# Mutating a minibinder against dUTPase

The target is dUTPase: MQRQLDAHIEKEHPRQEGEDRLAKKILALQVELGELANELPEVFKYWSNKKNNYEKALKEYVDCLHFLLSIGLDENIGTLEWEQIEPWKRESIIDQFIDLFDCTVRLKTDITEYVIIWDYFIGLGEMLGFSWEEVEEAYLQKNAENHARQERGY

The starting binder: QVRFDLTNPGDVAIAAAVTPAYEELREKYADTPIGEIPDEERSTLALLHNLIVAVRRDQRLLEAAQ

The two are predicted to dock like this:
């Protein structure tokens, strides 16, 4: 699924000479991590009475997953699976986010951090109560919607 | 030509040899902010984990091809 979507995007939006698409995907991942955090105001918004929205958080988590998988394909790392990952969980969700952001910054200069990002990312999903089955189903649904939208828009 | 060789114990031995070191570092820094892990040990964690993942992936691909 992800390879087909990435191949479709590459065909419609070919890389330009000198383009650093890895950096763009890293920034996109960081943006989606921020969007995920925004659905969890209880974690960090001490000035707000808003409650966590786990349904929307799952959708933002899937958006993060999209860019994480896309980075792996671009760097020829391939797709990691549950049994290859040892979830890394900090004692708090806010520390988990901070460490994830740290790893994304380092990823630009050290691609070996990619596996560590997966450890923290899977750990975060478990801390939020997401099962991998829920995440995979939501991912497949969103990927199918994105593919259909691009077919109509071209 | 890509070859998967189940009779090559070197890949299995490498994973077995590095796993204790990886787990020791992982446990040492289990609740340490990753930005505070000394750069040498952080790089070692990443490299050892990548090696373990690569060996497990090769074994899985070979089993799926059978």
């Amino acid at each position: 699924m992800q390879r087909q979507l990435d191949a479709h995007i590459e065909k419609e939006h070919p890389r330009q000479e000198g383009e650093d698409r890895l950096a763009k995907k890293i920034l996109a991942l960081q943006v989606e991590l921020g969007e995920l955090a925004n659905e969890l105001p209880e974690v960090f918004k001490y000035w707000s009475n808003k409650k966590n929205n786990y349904e929307k958080a799952l959708k933002e988590y899937v958006d993060c997953l999209h860019f994480l998988l896309s980075i792996g394909l671009d760097e020829n790392i391939g797709t990691l699976e549950w049994e290859q990952i040892e979830p890394w969980k900090r004692e708090s969700i806010i520390d988990q986010f901070i460490d994830l952001f740290d790893c994304t910054v380092r990823l630009k200069t050290d691609i070996t951090e990619y596996v560590i990002i997966w450890d923290y990312f899977i750990g975060l999903g478990e801390m939020l109560g997401f099962s991998w089955e829920e995440v995979e189903e939501a991912y497949l649904q969103k990927n199918a919607e994105n593919h259909a939208r691009q077919e109509r828009g071209y | 030509q890509v070859r998967f060789d189940l009779t090559n114990p070197g890949d299995v031995a490498i994973a077995a040899a590095v796993t204790p070191a990886y787990e020791e570092l992982r446990e040492k820094y289990a609740d340490t902010p990753i930005g505070e892990i000394p750069d040498e040990e952080r790089s070692t964690l990443a490299l050892l984990h990548n090696l373990i993942v690569a060996v497990r992936r090769d074994q899985r691909l070979l089993e799926a091809a059978q």

All structures and binding effects here are model predictions, so experiments could tell a different story.

## 1. P33D/I34F

Is P33D/I34F predicted to improve binding, or is it a liability?

Prediction: It's a liability, and no reliable complex emerges. In the starting binder's loop, P33 rests against target R90, and I34 nestles among target D99, D102, C103 and Y120. Losing proline's rigidity or crowding that site with a ring could be responsible.

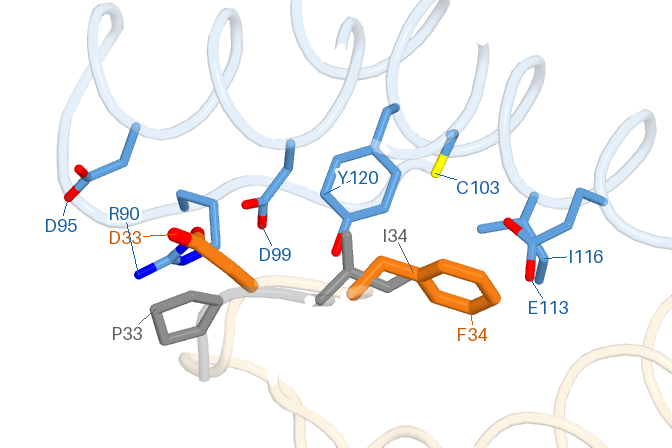
P33D/I34F laid onto the earlier pose near target R90, D99 and Y120, with old side chains gray, new ones orange and target residues blue. These views use one predicted model apiece and draw its polar contacts as dashes; only those that persist from model to model count as bonds in the text.

## 2. Y22L/R60S

Is Y22L/R60S expected to be a stronger binder?

Prediction: No, weaker, with no dependable pose. Binder Y22 in helix 1 and R60 in helix 2 only graze acidic target residues, including E86 and E81 respectively. Such faint contacts do not explain the loss.

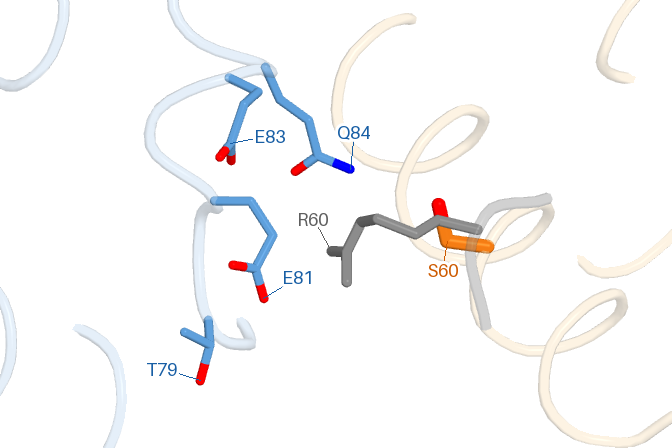
R60S near target E81, E83 and Q84.

## 3. E23Q/Y29F

Which is modelled to bind more tightly, E23Q/Y29F or the best design so far?

Prediction: They look equivalent, so the starting design stays. In helix 1, E23Q removes a negative charge near target E86 but forms no lasting contact. Either ring at binder position 29 just brushes target W88.

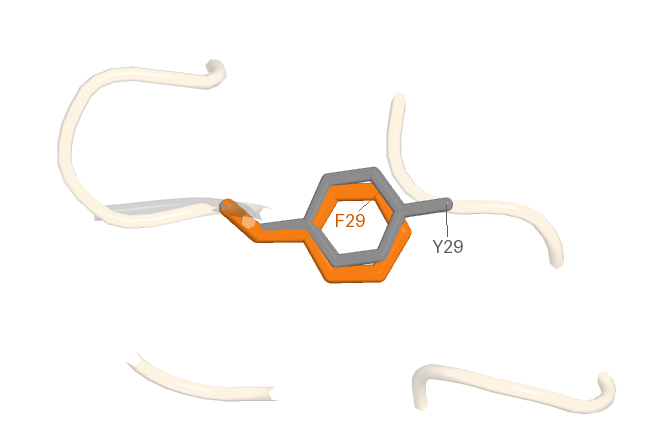
Y29F, with no target residue close enough to draw.

## 4. D31N/N50R

Does D31N/N50R help or hurt predicted binding?

Prediction: It hurts. Neutralizing binder loop residue D31 removes its salt bridge with target R90, and hydrogen bonds to R90 and E91 also go. In helix 2, R50 keeps asparagine's contact with target V115 but loses its hydrogen bond to the target T112 backbone. Either loss could matter.

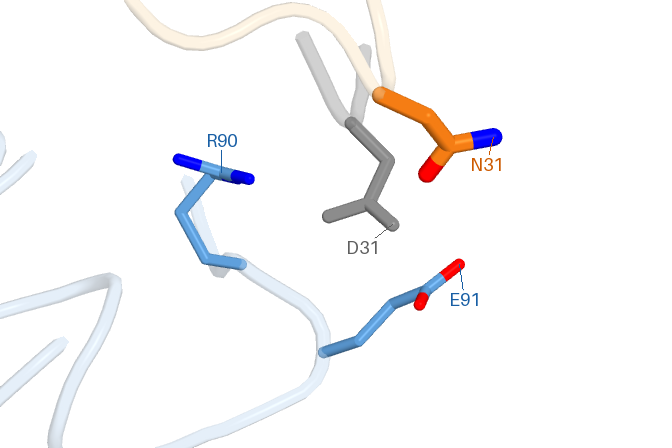
D31N beside target R90 and E91.

## 5. A30P/R42L/R60I

Is A30P/R42L/R60I a stronger binder in the model?

Prediction: No, much weaker, and its placement is uncertain. Leucine cannot replace the salt bridges from binder R42, in helix 2, to target D102 and E113. Proline may also distort the loop where A30's backbone bonds to target W88. Binder R60 had little contact to lose.

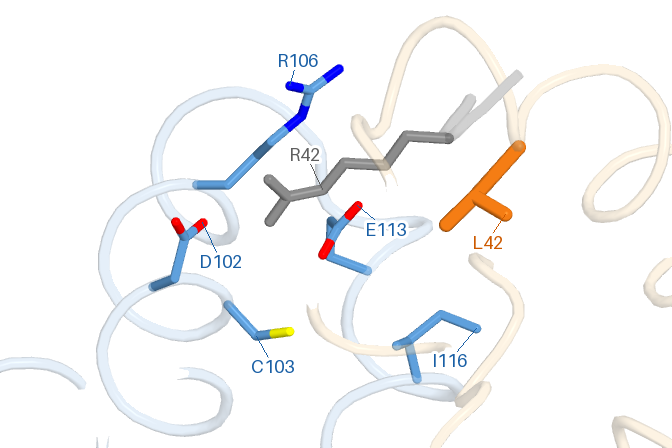
R42L laid onto the earlier pose near target D102, R106 and E113.

## 6. S43Q/H49S

Compare S43Q/H49S with the best design so far: which has the tighter predicted binding?

Prediction: The existing design; the variant finds no convincing pose. In helix 2, H49 lies against target V115 and hydrogen-bonds to target D119, and serine is probably too short to do both. Binder S43 had only skimmed target R106 and D110.

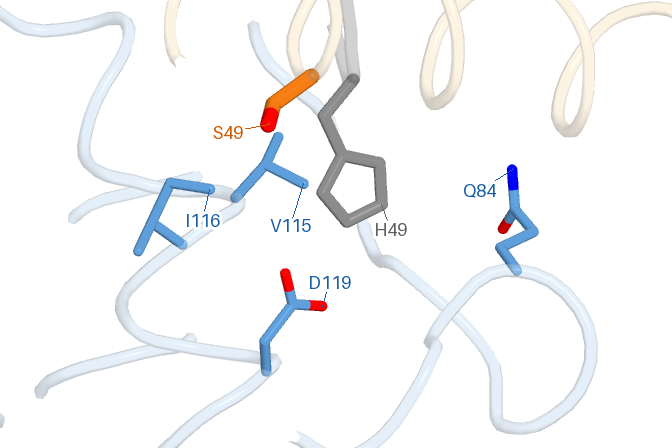
H49S laid onto the earlier pose near target V115 and D119.

## 7. R26I/S43W/H49T

Is R26I/S43W/H49T a computed improvement or a liability?

Prediction: A liability, without a trustworthy pose. Isoleucine cannot reproduce the salt bridges from R26, in helix 1, to target E86 and D119. The binder also shortens position 49 and adds bulk at 43, so the cause is unresolved.

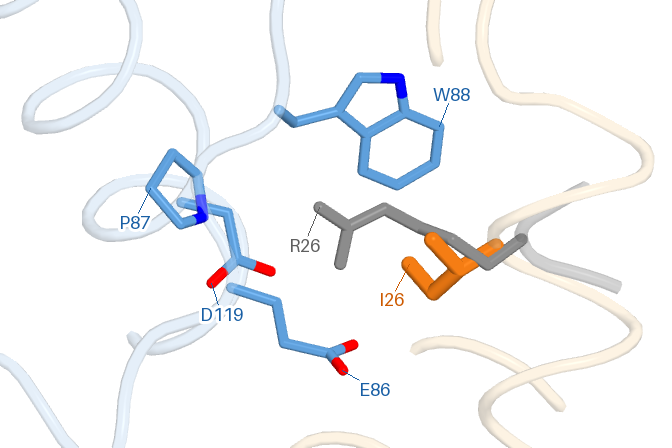
R26I laid onto the earlier pose near target E86, W88 and D119.

## 8. H49R/N50Y

Is H49R/N50Y predicted to bind more strongly?

Prediction: Yes, far more strongly, and it becomes the best design so far. Long, positively charged R49 turns histidine's hydrogen bond with target D119 into a salt bridge. It also bonds to the target Q84 backbone and lies along E86, V115 and I116.

Binder Y50 gives up asparagine's hydrogen bond but covers target T112 and V115 with a broader surface, while binder R26 lets go of target E86. The gain belongs to the pair, since neither mutation is tested alone.

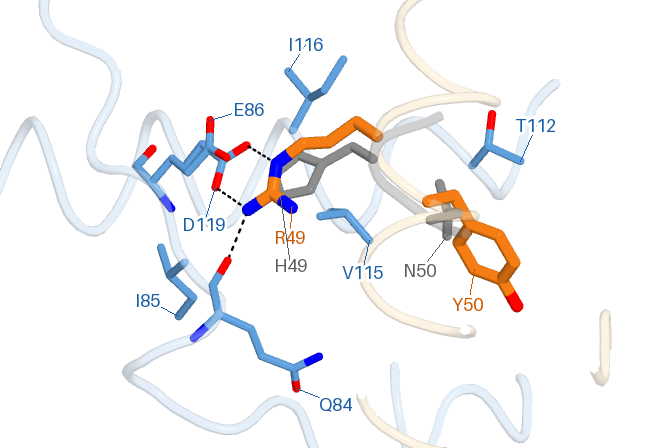
H49R/N50Y among target Q84, E86, T112, V115 and D119.

## 9. V12A/G35S/L45F

Which should bind more tightly according to the model, V12A/G35S/L45F or the best design so far?

Prediction: The variant, which is carried forward. In helix 2, F45 extends leucine's contact with target W88 to I116, plausibly filling a hydrophobic patch better. Binder I34 now touches both too, losing its backbone bond to target D99, while loop residue S35 gains a hydrogen bond to D99. Binder R26 regains its salt bridge with target E86. Neither residue at binder position 12 holds a contact.

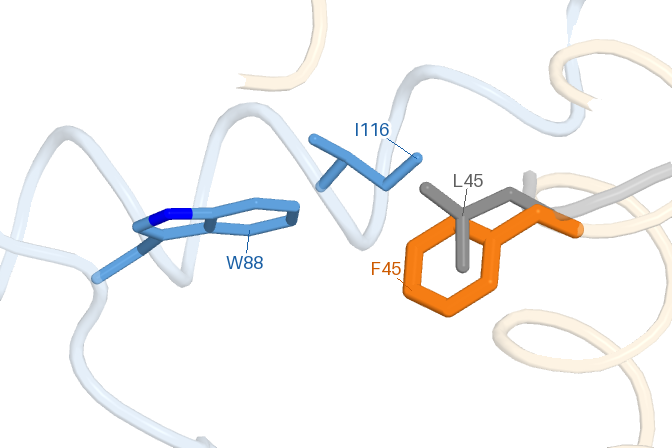
L45F against target W88 and I116.

## 10. P33H/R56G

Does P33H/R56G improve computed binding, or set it back?

Prediction: It's a large setback. Binder H33 trades proline's contact with target R90 for D95 and a hydrogen bond to D99, but binder I34 leaves target W88 and I116. Glycine erases R56's salt bridge with target E86 and may loosen helix 2.

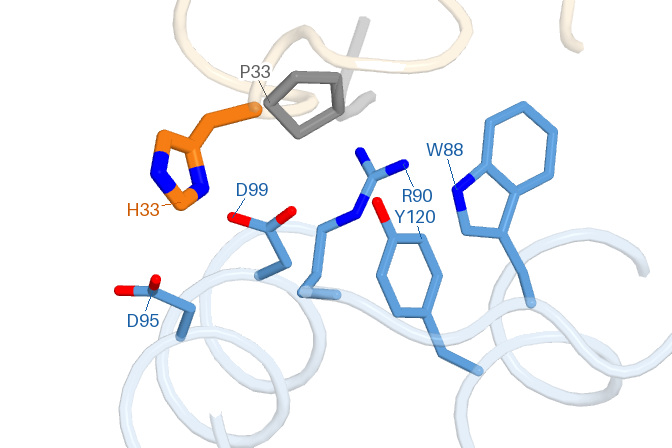
P33H near target R90, D95 and D99.

## 11. F45Y/A46M

Is F45Y/A46M a stronger predicted binder?

Prediction: No, far weaker, and it docks differently. Binder Y45 loses phenylalanine's contacts with target W88 and I116, and M46 meets target T79 instead of T112 and E113. The original site may lack room for an added hydroxyl or a longer side chain.

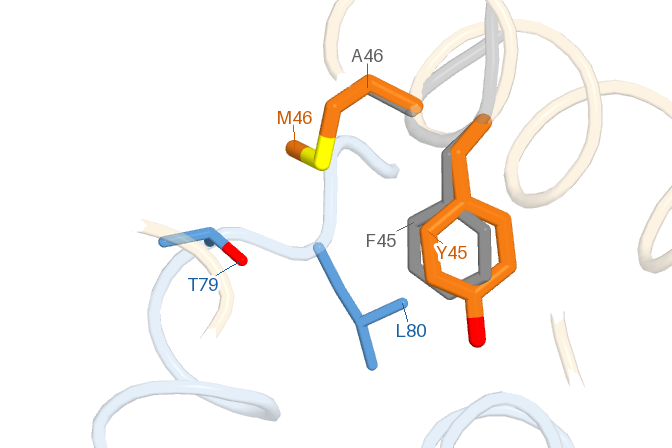
F45Y/A46M near target T79 and L80, with the old binder laid onto the new pose.

## 12. T32I/Y50R/Q59R

Between T32I/Y50R/Q59R and the best design so far, which is expected to bind more tightly?

Prediction: The existing design, by a wide margin; the variant has no reliable pose. Binder Y50 covers target I77, T112 and V115, a largely nonpolar surface that probably suits a ring better than charged arginine, consistent with variant 4. Binder T32 and Q59 had little or no contact.

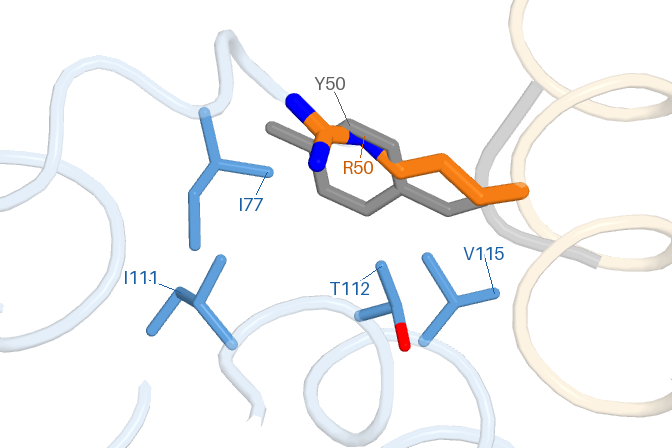
Y50R near target I77, T112 and V115.

## 13. Y22H/R49H

Is Y22H/R49H modelled as a benefit or a liability?

Prediction: A severe liability, leaving the pose in doubt. Binder Y22 now hydrogen-bonds to target E86, and R49 spans target Q84 and D119. Shorter, mostly neutral histidine may fall short at either position, although the starting design does dock with H49.

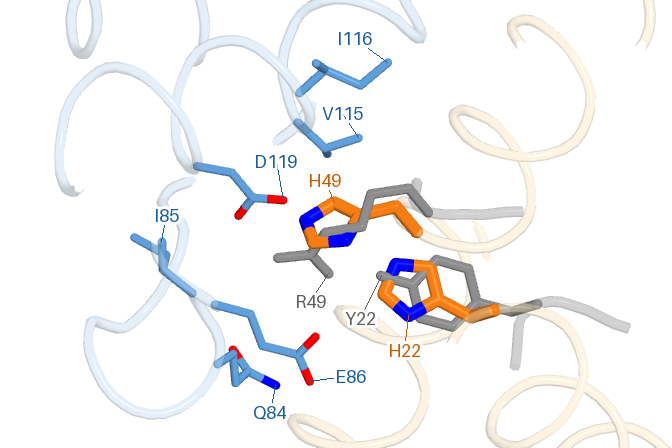
Y22H/R49H near target Q84, E86 and D119.

## 14. R26E/R56Y

Does the model make R26E/R56Y a stronger binder?

Prediction: No, much weaker, with a shifted pose. Both binder arginines form salt bridges with target E86. E26 replaces attraction with repulsion, and uncharged Y56 rests on target E81 and Q84 instead. Binder I34 again leaves target W88 and I116.

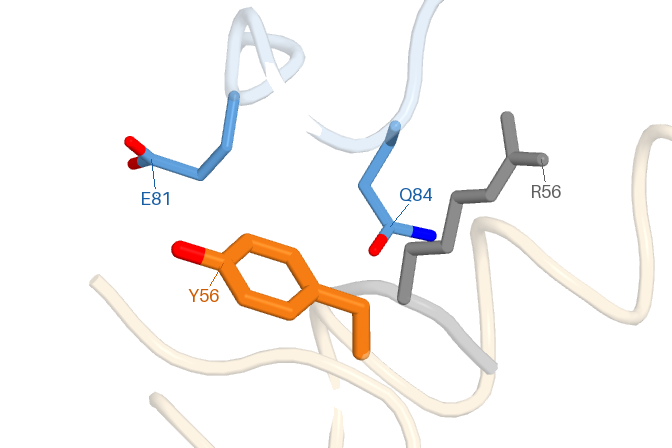
R56Y near target E81 and Q84, with the old binder laid onto the new pose.

## 15. L47E/L61E

Compare L47E/L61E with the best design so far: which is predicted to bind more tightly?

Prediction: The variant, which takes over. In helix 2, leucine 47 hardly reaches target T112. E47 hydrogen-bonds to target Q2 and the D6 backbone, bonds to T112 through its own backbone, and lies against L5 and I9. Binder T44 also bonds to target Q2. These gains may outweigh repulsion from target D6. Binder position 61 holds no contact either way, though its influence cannot be excluded.

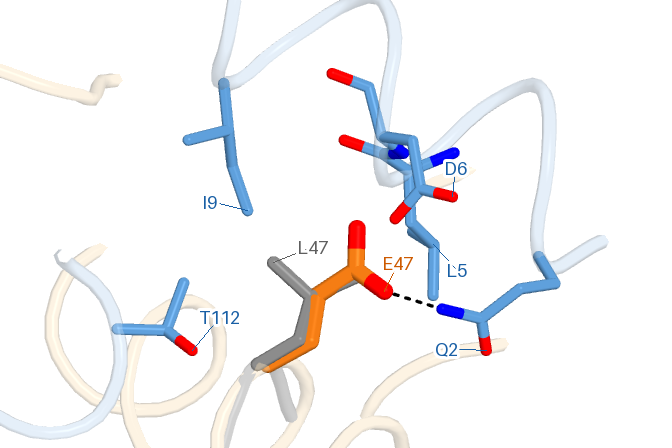
L47E near target Q2, L5, D6, I9 and T112, with the old binder laid onto the new pose.

## 16. Y22G/E36F

Does Y22G/E36F help predicted binding, or harm it?

Prediction: It does considerable harm. Glycine removes binder Y22's hydrogen bond to target E86 and may destabilize helix 1. In the loop, F36 loses glutamate's faint contact with target R90. The pose shifts, and binder Q1, V2 and R3 lose contacts with target N76, E12 and H8.

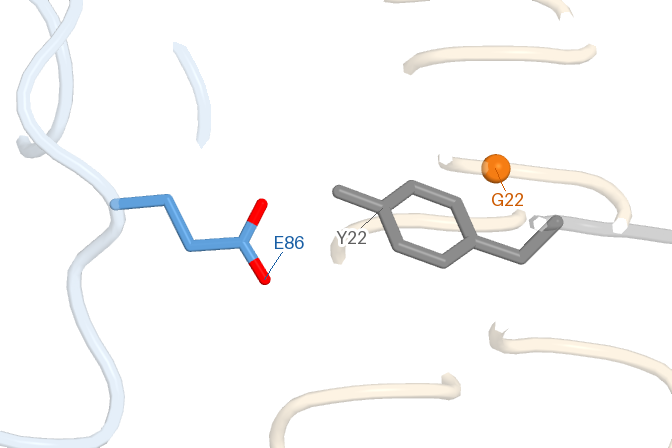
Y22G near target E86.

## 17. S43Y/A46K

Is S43Y/A46K expected to bind more strongly?

Prediction: No, far more weakly, with no credible pose. Binder A46 sits against target T112 and E113, with S43 at the edge of D110 and T112. Lysine might pair with those acids, but crowding by either larger side chain seems more likely.

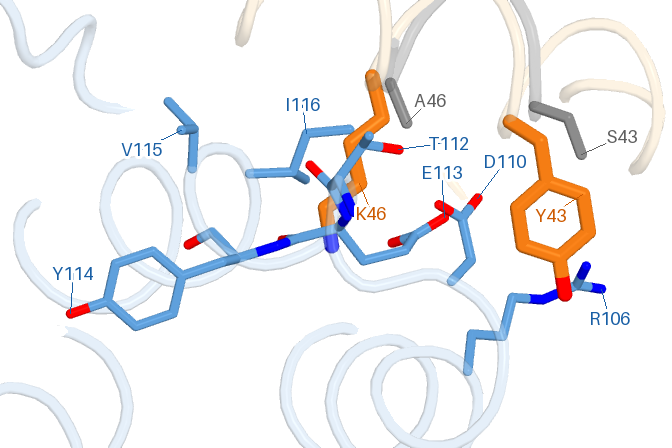
S43Y/A46K laid onto the earlier pose near target D110, T112 and E113.

## What the predictions favor

The best design overall is variant 15, combining H49R/N50Y, V12A/G35S/L45F and L47E/L61E. It is predicted to bind far better than the start, with a confidently modelled interface.

Its sequence: QVRFDLTNPGDAAIAAAVTPAYEELREKYADTPISEIPDEERSTFAELRYLIVAVRRDQRELEAAQ

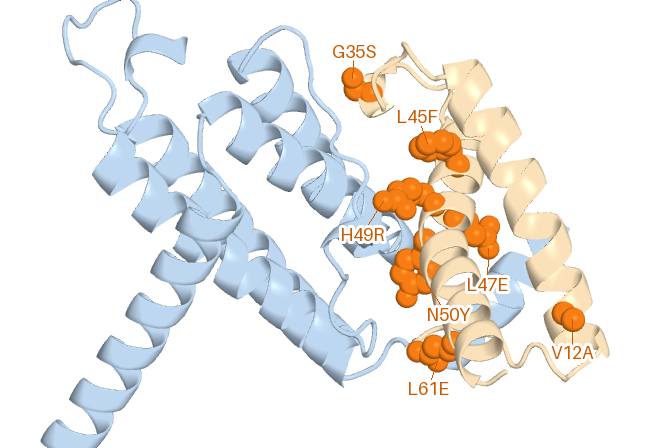
The final complex, with the target pale blue, the binder pale orange and side chains that differ from the start as orange spheres.

The predictions favor hydrophobic binder residues I34 and F45 against target W88 and I116, and an aromatic Y50 over target I77, T112 and V115. Around them, binder arginines meet target acids: R49 with D119, R42 with D102 and E113, and R26 and R56 with E86. Binder D39 pairs with target R106. Hydrogen bonds run from binder Y22, S35 and E47 to target E86, D99 and Q2, respectively.

In the binder, the predictions argue against enlarging S43 or A46, shortening position 49, placing arginine at 50, replacing P33 or Y22, and removing the arginines that face target acids. Because mutations always come in groups, these preferences are inferences rather than isolated effects.